# Tuning a minibinder against CutA

A methionine sits between two helical stretches of this binding site, offering a flexible, oily side chain on a surface dotted with alanines and positive charges. The target is the divalent-cation tolerance protein CutA from an unclassified Candidatus Micrarchaeota, and the binder is a helical miniprotein of 83 residues.

Target sequence: MILLYVPCSSEKEALKIASAALNARLAACANYWNGKSAFNWKNKQVNTKECFLLLKTTPRKRLALERLIKQMHSYELPAIIGIKPYAVNKEFAFWANKQLK

Starting binder: GLSDEELDEVLEIVTQAEERGDPDIDAIIAEAAKVIAKLQGRSEEEVKEELKRQMKSMIENNSAYEDLTDFKRLKIIIIIVTQ

In silico complex, binder last:
Amino acid sequence: MILLYVPCSSEKEALKIASAALNARLAACANYWNGKSAFNWKNKQVNTKECFLLLKTTPRKRLALERLIKQMHSYELPAIIGIKPYAVNKEFAFWANKQLK
Amino acid sequence: GLSDEELDEVLEIVTQAEERGDPDIDAIIAEAAKVIAKLQGRSEEEVKEELKRQMKSMIENNSAYEDLTDFKRLKIIIIIVTQ
């Protein structure tokens, strides 16, 4: 199992990407939540609201999922961050793999 | 499905057309179909018709993609179709 962490500009964007990923069977599950971000951009600190998207996928499908997110994302430079879980309970991992065939 | 390198090879065809501002999406579909067909051992015509059909369906039936350019739509279709 691989997680992709993808900050989005809005909940609407996160939902569009999540729906596309699930329908294409590139992700088995999506979690999203609203929050705030702070970062430096062009020598200024920016504080903004974002919707954070977490997608559950497989190593085999990771690149295709990353490419799909890149096409749909509104940012010029989106963060698409892969996270490899230390451990996943076997029943959940089995279910997730079954969704991605 | 295509390997990571093969997928990127096909997507690059559309990216280059996008960068040069090529308005002829049907020609780009035909070029992509030729490469996909070679990589998957399929008929060029069958792949071309599949891409055209999927492109039409996406435009007509799916509002999730309504704000995307035809170049971006085509890349998404290639990703899905070659899985």
């Amino acid at each position: 199992m691989i997680l992709l962490y993808v900050p989005c500009s809005s909940e609407k964007e996160a939902l569009k990407i999540a729906s596309a990923a699930l329908n294409a069977r590139l992700a088995a599950c999506a979690n999203y939540w609203n929050g705030k971000s702070a970062f430096n951009w062009k020598n200024k600190q920016v504080n903004t609201k974002e919707c954070f998207l977490l997608l559950k996928t497989t190593p085999r499908k990771r690149l295709a999922l990353e490419r799909l997110i890149k096409q749909m994302h509104s940012y010029e430079l989106p963060a698409i961050i892969g996270i490899k879980p230390y451990a996943v309970n076997k029943e959940f991992a089995f279910w997730a793999n079954k969704q991605l065939k | 499905g295509l390997s990571d390198e093969e997928l990127d090879e096909v997507l690059e065809i559309v990216t280059q057309a996008e960068e040069r501002g090529d308005p002829d999406i049907d020609a780009i579909i035909a070029e992509a179909a030729k490469v996909i067909a070679k990589l998957q051992g399929r008929s060029e015509e069958e792949v071309k018709e599949e891409l055209k059909r999927q492109m039409k369906s996406m435009i007509e039936n799916n509002s999730a993609y309504e704000d995307l350019t035809d170049f971006k739509r085509l890349k998404i279709i290639i990703i899905i179709v070659t899985q």

That methionine is the target's Met72, and the binder meets it with loop residues Tyr65 and Leu68. The binder's first helix lies against target Leu63, Ala64 and Arg67, while its fourth runs past Gln71 toward Ala24 and Leu26. Both chains have an Ala64 and a Leu68, so ownership matters.

All structures here are computed, and each mutation's effect is inferred from the predicted interface rather than measured. Mutations are always in the binder, and each variant is compared with the reference, the best design so far.

Variant 1. Binding with Ala30→Ser is predicted to hold. This position in the second helix has no steady contact with the target as either residue, so the added hydroxyl has no partner there. The starting design remains the reference.

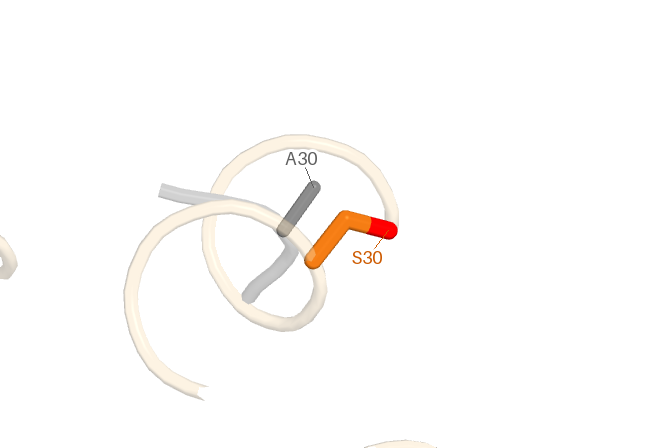
Ala30→Ser, with no target residue near enough to draw; close-ups show the old side chain in gray, the new one in orange and target residues in blue. Here and below, any dashes link polar atoms that lie close in one sampled model; the description keeps to bonds found in a majority of the models.

Variant 2. The Gly1→Val/Tyr65→Glu/Leu68→Pro variant's predicted affinity is far lower than the reference's, and it has no reliable placement on the target. Gly1 has no steady contact to lose, but Tyr65 normally rests on target Ala20 and Met72, and binder Leu68 also leans on Met72. Glutamate brings charge to that nonpolar patch, and proline constrains the backbone. Either could hurt, though the three mutations cannot be judged separately here. None is kept.

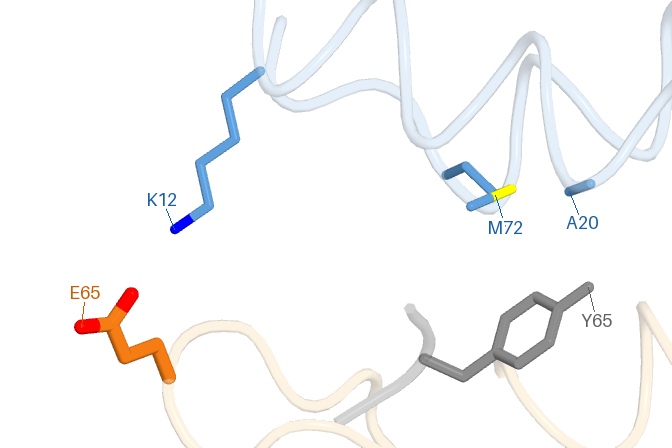
Tyr65→Glu, with the variant overlaid on the earlier pose, beside target Lys12, Ala20 and Met72.

Variant 3. Here Ser63→Gly keeps modelled binding steady. The loop serine only grazes target Lys16, and glycine has no lasting contact at all. That light touch appears to contribute little, and the reference is unchanged.

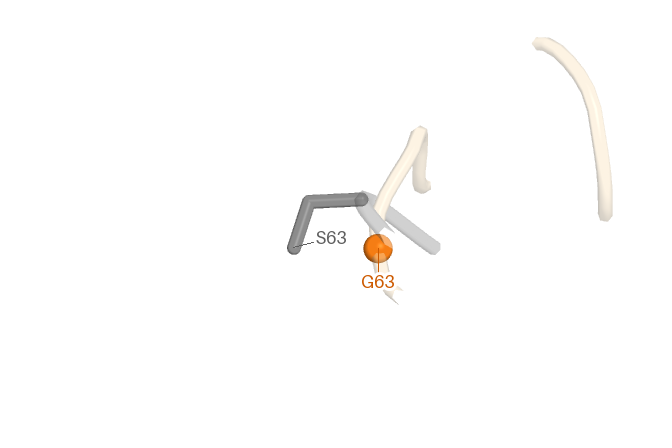
Ser63→Gly, with no target residue close enough to appear.

Variant 4. Per the model, Ala64→Val probably boosts affinity for the target. The binder's alanine just brushes target Lys16 and Met72, whereas valine settles against Lys16 and Ala20. Lysine carries a hydrocarbon stem beneath its charged tip, so it can partner a nonpolar group, and the extra methyls plausibly fill space that alanine leaves open. This variant becomes the reference.

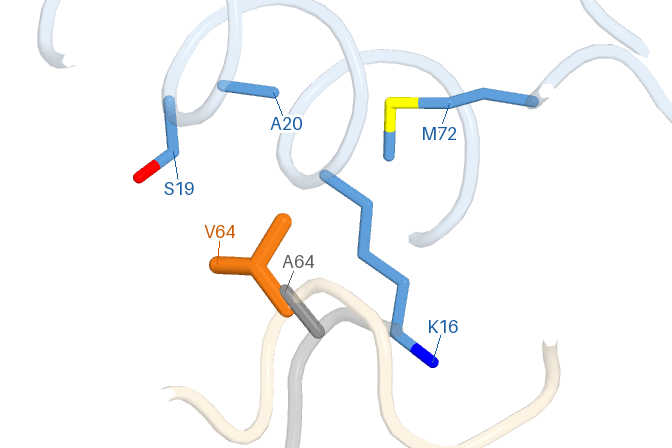
Ala64→Val among target Lys16, Ser19, Ala20 and Met72.

Variant 5. If Tyr65→Met is tested, it is expected to come out far behind the reference. Methionine still meets target Met72 but loses tyrosine's contact with Ala20. Binder Val64 also leaves Ala20, and the links from binder Asp67 to Lys16 and from binder Lys75 to Gln71 disappear. New hydrogen bonds from binder Gln83 to target Lys61 and the Ala24 backbone do not compensate. A broad, rigid ring seems to seat this loop in a way that a flexible chain cannot, so Tyr65 stays.

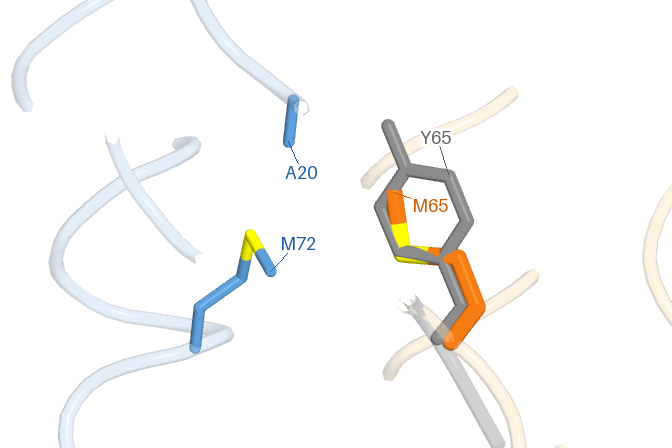
Tyr65→Met next to target Ala20 and Met72.

Variant 6. If Lys75→Gln goes ahead, the reference should be matched in predicted binding. On the fourth helix, lysine both lies against target Gln71 and hydrogen-bonds to it. Glutamine keeps only the packing, while binder Glu66 picks up a salt bridge to target Lys16. The hydrogen bond looks dispensable, but with no gain the mutation is set aside.

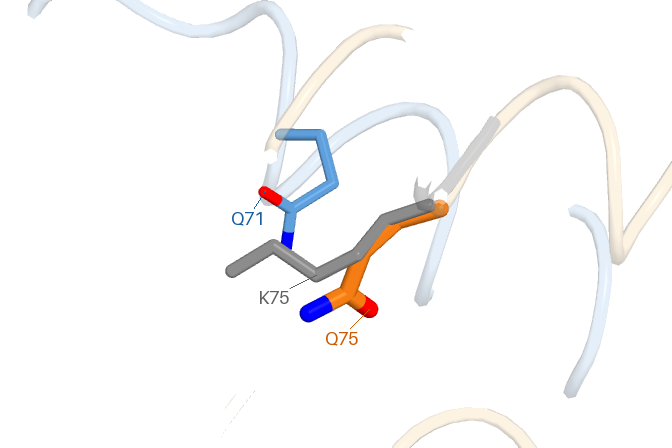
Lys75→Gln beside target Gln71.

Variant 7. Computed binding with Asp8→Ala holds. The first helix loses this aspartate's salt bridge to target Arg67, along with Leu11's contact there, but binder Asp4 takes over the charge pairing and Leu7 moves against the arginine. Binder Glu66 also pairs with Lys16, and Gln83 leaves Leu26. A spare acidic residue one helical turn away may explain the tolerance. The reference keeps Asp8.

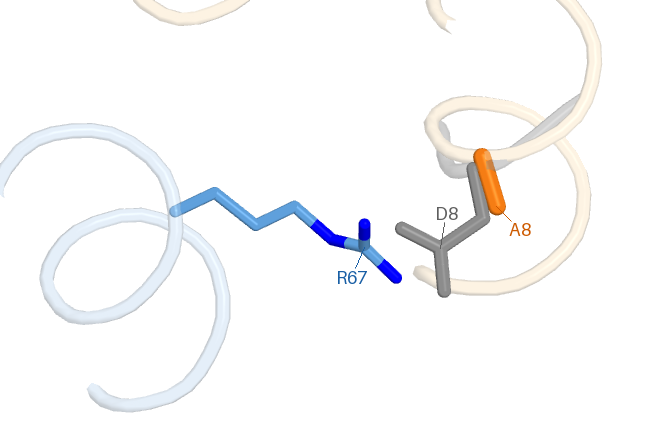
Asp8→Ala facing target Arg67.

Variant 8. Seemingly, the Ile79→Val variant's predicted affinity is lower than the reference's. Isoleucine reaches from the fourth helix to target Ala64, Arg67 and Leu68, while valine, one carbon smaller, reaches only Ala64. Binder Ile76 takes up contact with target Leu68 and Gln83 gains hydrogen bonds, but binder Val64 slips off Ala20 and Lys75 loses its bond to Gln71. Valine probably underfills this nonpolar hollow, and Ile79 is retained.

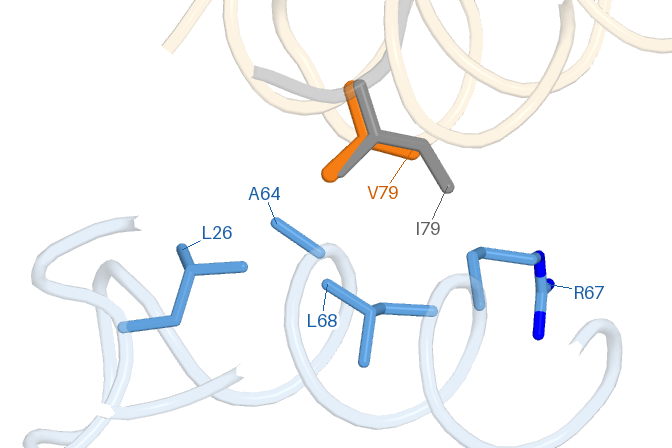
Ile79→Val with target Leu26, Ala64, Arg67 and Leu68.

Variant 9. Here Ile79→Tyr sharply lowers predicted binding. Isoleucine's fit against target Ala64, Arg67 and Leu68 gives way to a complex with no dependable pose, so tyrosine's contacts cannot be read. The ring is likely too bulky for the space. Together with the valine result, this suggests a narrow size preference, and the reference stands.

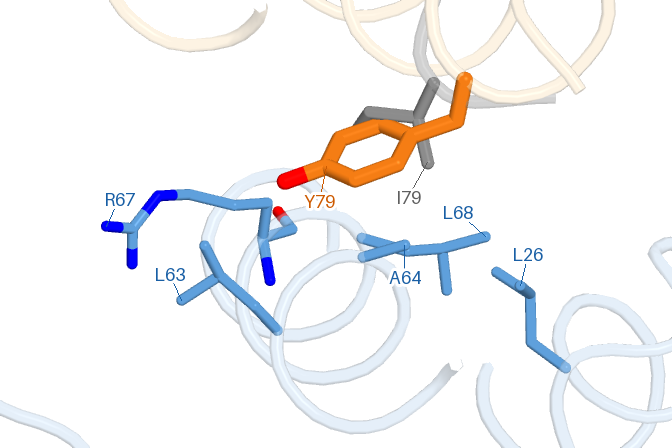
Ile79→Tyr, superposed on the earlier pose, with target Leu26, Leu63, Ala64, Arg67 and Leu68.

Variant 10. Per the model, Val64→Ile probably raises affinity for the target. Isoleucine keeps valine's contacts with target Lys16 and Ala20 and extends to Ser19. Elsewhere, binder Gln83 trades its contact with Leu26 for hydrogen bonds to Lys61 and the Ala24 backbone. Those bonds also appear in weaker variants, so fuller coverage by the larger side chain is the likelier explanation. Ile64 is carried forward in the new reference.

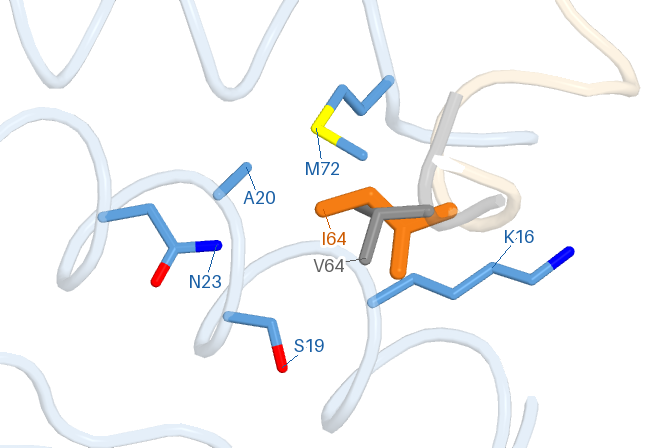
Val64→Ile near target Lys16, Ser19, Ala20, Asn23 and Met72.

Variant 11. If Leu68→Ile is tested, it should fall behind the reference, according to the prediction. The binder's leucine rests on target Met72, but isoleucine loses that contact and only skims Gln71. Binder Lys75 drops its hydrogen bond to Gln71, while Gln83 returns to Leu26. The two isomers are the same size, which points to shape: branching nearer the backbone may keep isoleucine from reaching the methionine. Leucine stays.

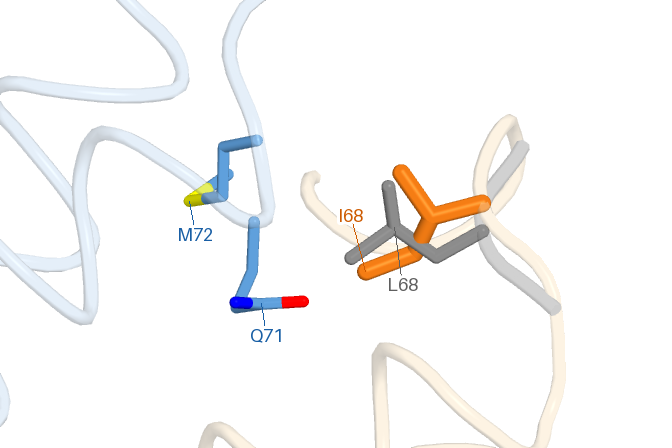
Leu68→Ile alongside target Gln71 and Met72.

Variant 12. If Gln16→Glu goes ahead, the model expects it to equal the reference as a binder. Neither side chain at this first-helix position makes steady contact with the target. The site has several positive residues, but an acid with no partner among them seems to add nothing, and the mutation is not adopted.

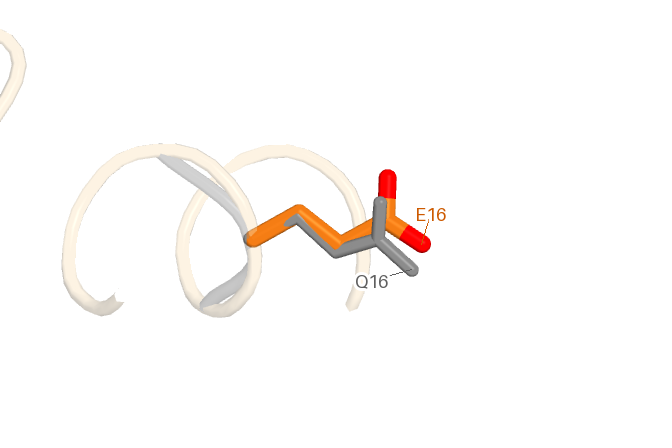
Gln16→Glu, with no target residue within drawing range.

Variant 13. Predicted binding with Lys72→Pro worsens greatly. In the reference, this fourth-helix lysine lies against target Gln71, which proline hardly reaches. Binder Lys75 also loses its hydrogen bond to Gln71, and Leu7 parts from target Ala64. Proline lacks the backbone hydrogen that helices use for bonding, so it may distort the helix that carries Ile76, Ile79 and Ile80. The reference keeps its lysine.

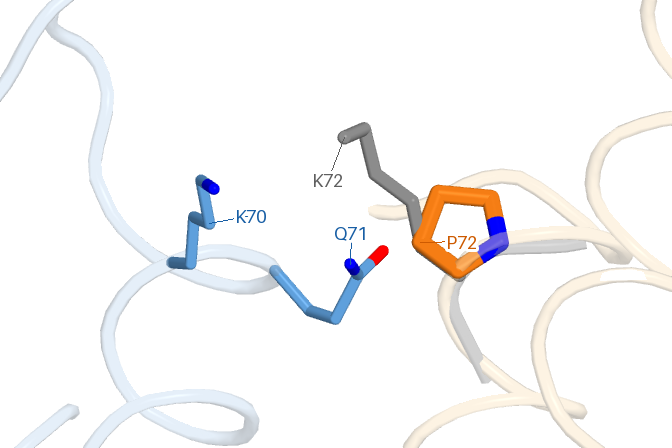
Lys72→Pro beside target Lys70 and Gln71.

Variant 14. The Leu7→Ala variant's computed affinity appears about the same as the reference's. Leucine's contact with target Ala64 is replaced by a faint touch on Arg67. Binder Lys72 leaves Gln71 and Ile79 leaves target Leu68, while binder Asp4 gains a backbone hydrogen bond with Arg67 and Gln83 meets Leu26. The interface seems able to adjust around a smaller residue on the first helix. Without an improvement, Leu7 remains.

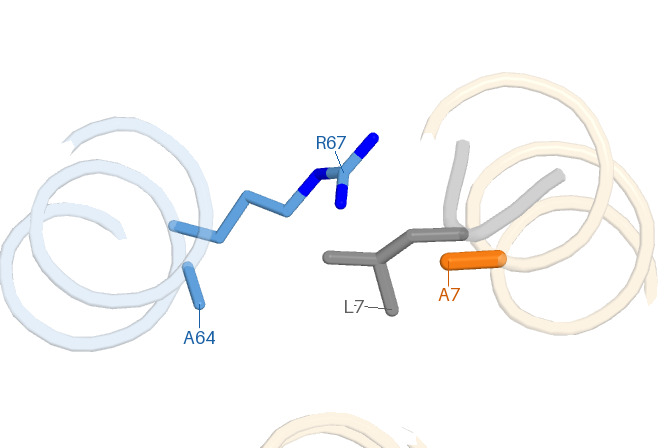
Leu7→Ala opposite target Ala64 and Arg67.

Variant 15. Here Gly1→Ser/Glu45→Ala/Lys75→Ser raises predicted binding. Position 1 and third-helix position 45 have no steady target contact before or after. Ser75 still sits against target Gln71 but lacks lysine's hydrogen bond, and binder Gln83 exchanges its hydrogen bonds for packing on Leu26. These contacts do not explain the gain, and no single mutation can take the credit. All three enter the new reference.

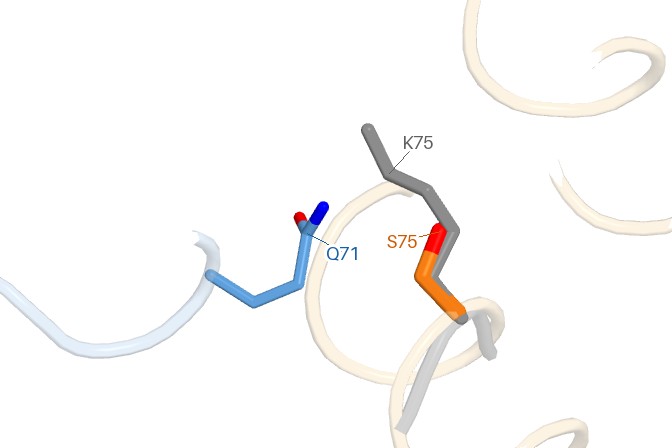
Lys75→Ser next to target Gln71.

Variant 16. Per the model, Glu66→Gly probably cuts affinity for the target steeply. Both residues merely graze target Lys16, but their neighbors in the binder shift: Ile64 and Asp67 lose Lys16, and Leu68 loses Met72. Tyr65 gains a hydrogen bond to target Asn23, which is not enough. Glycine's backbone freedom may loosen the loop, suggesting that a residue can matter by positioning others. Glu66 is retained.

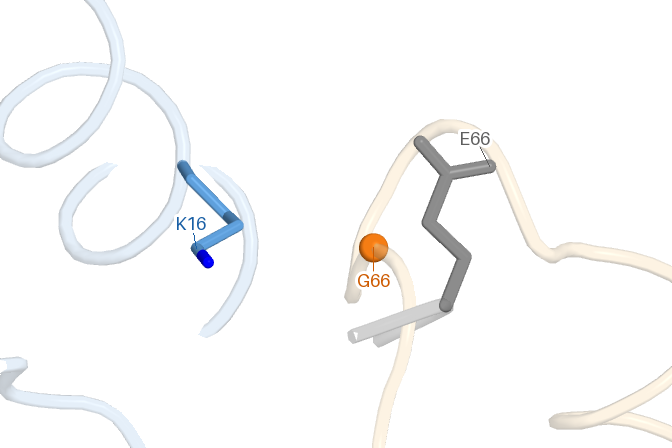
Glu66→Gly near target Lys16.

Variant 17. If Ile80→Thr is tested, it is predicted to trail the reference. Both side chains touch target Ala24 from the fourth helix, though with threonine, binder Gln83 loses Leu26. Threonine is branched like isoleucine but smaller and more polar, and its hydroxyl is probably a poor match for alanine's methyl group. The reference keeps Ile80.

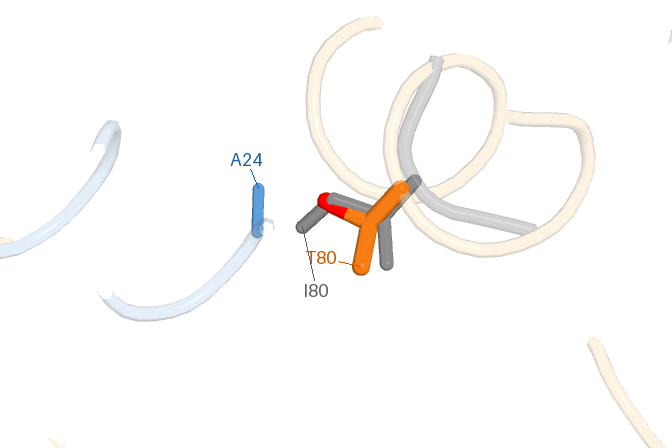
Ile80→Thr against target Ala24.

Variant 18. If Asp67→Gly goes ahead, predicted binding should be level with the reference. Aspartate's salt bridge to target Lys16 disappears, and glycine makes no steady contact in its place. Exposed charge pairs compete with water and often contribute little, which may apply here. This also suggests that losing the same bridge is not, by itself, what undermines Glu66→Gly. The reference is unchanged.

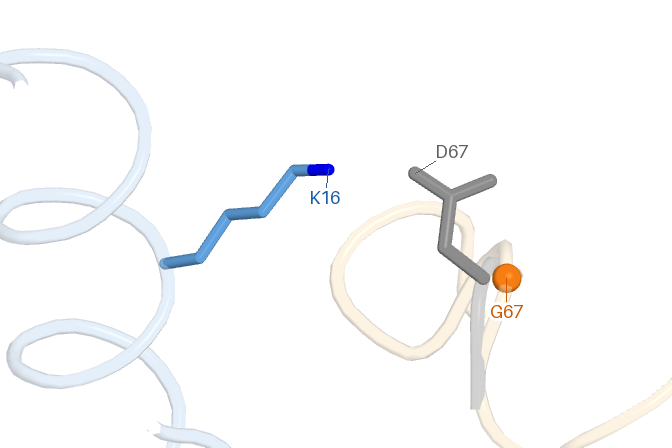
Asp67→Gly beside target Lys16.

The best design overall is variant 15, which differs from the start by Gly1→Ser/Glu45→Ala/Ala64→Ile/Lys75→Ser. Its predicted binding is far better than the starting design's, and its interface is modelled with confidence.

Final binder: SLSDEELDEVLEIVTQAEERGDPDIDAIIAEAAKVIAKLQGRSEAEVKEELKRQMKSMIENNSIYEDLTDFKRLSIIIIIVTQ

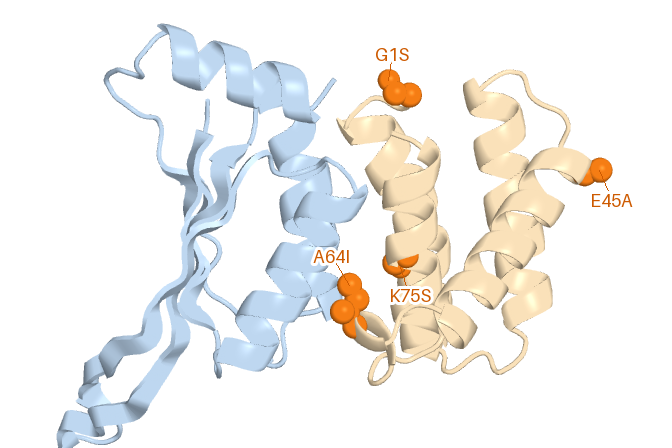
The final complex, with the target in pale blue, the binder in pale orange and side chains that differ from the start as orange spheres.

For this target, the predictions favor well-fitted nonpolar side chains in two regions of the binder. In the loop, position 64 does best with isoleucine, ahead of valine and alanine, covering target Lys16, Ser19 and Ala20. Position 65 favors tyrosine's ring across Ala20 and Met72, and position 68 favors leucine against Met72. On the fourth helix, Ile79 fits the hollow formed by target Ala64, Arg67 and Leu68, and Ile80 suits Ala24. Binder Lys72, Ser75 and Ile76 line up around target Gln71.

Individual polar links appear more negotiable. The salt bridges from binder Asp8 and Asp67 and the hydrogen bond from Lys75 can each go without a predicted penalty, as can the bulk of Leu7. The predictions argue against glycine at binder position 66, proline at 72, methionine at 65, isoleucine at 68, threonine at 80, and either shrinking Ile79 to valine or enlarging it to tyrosine. They favor a loop and helix that hold their shape and present hydrophobic side chains of the right size.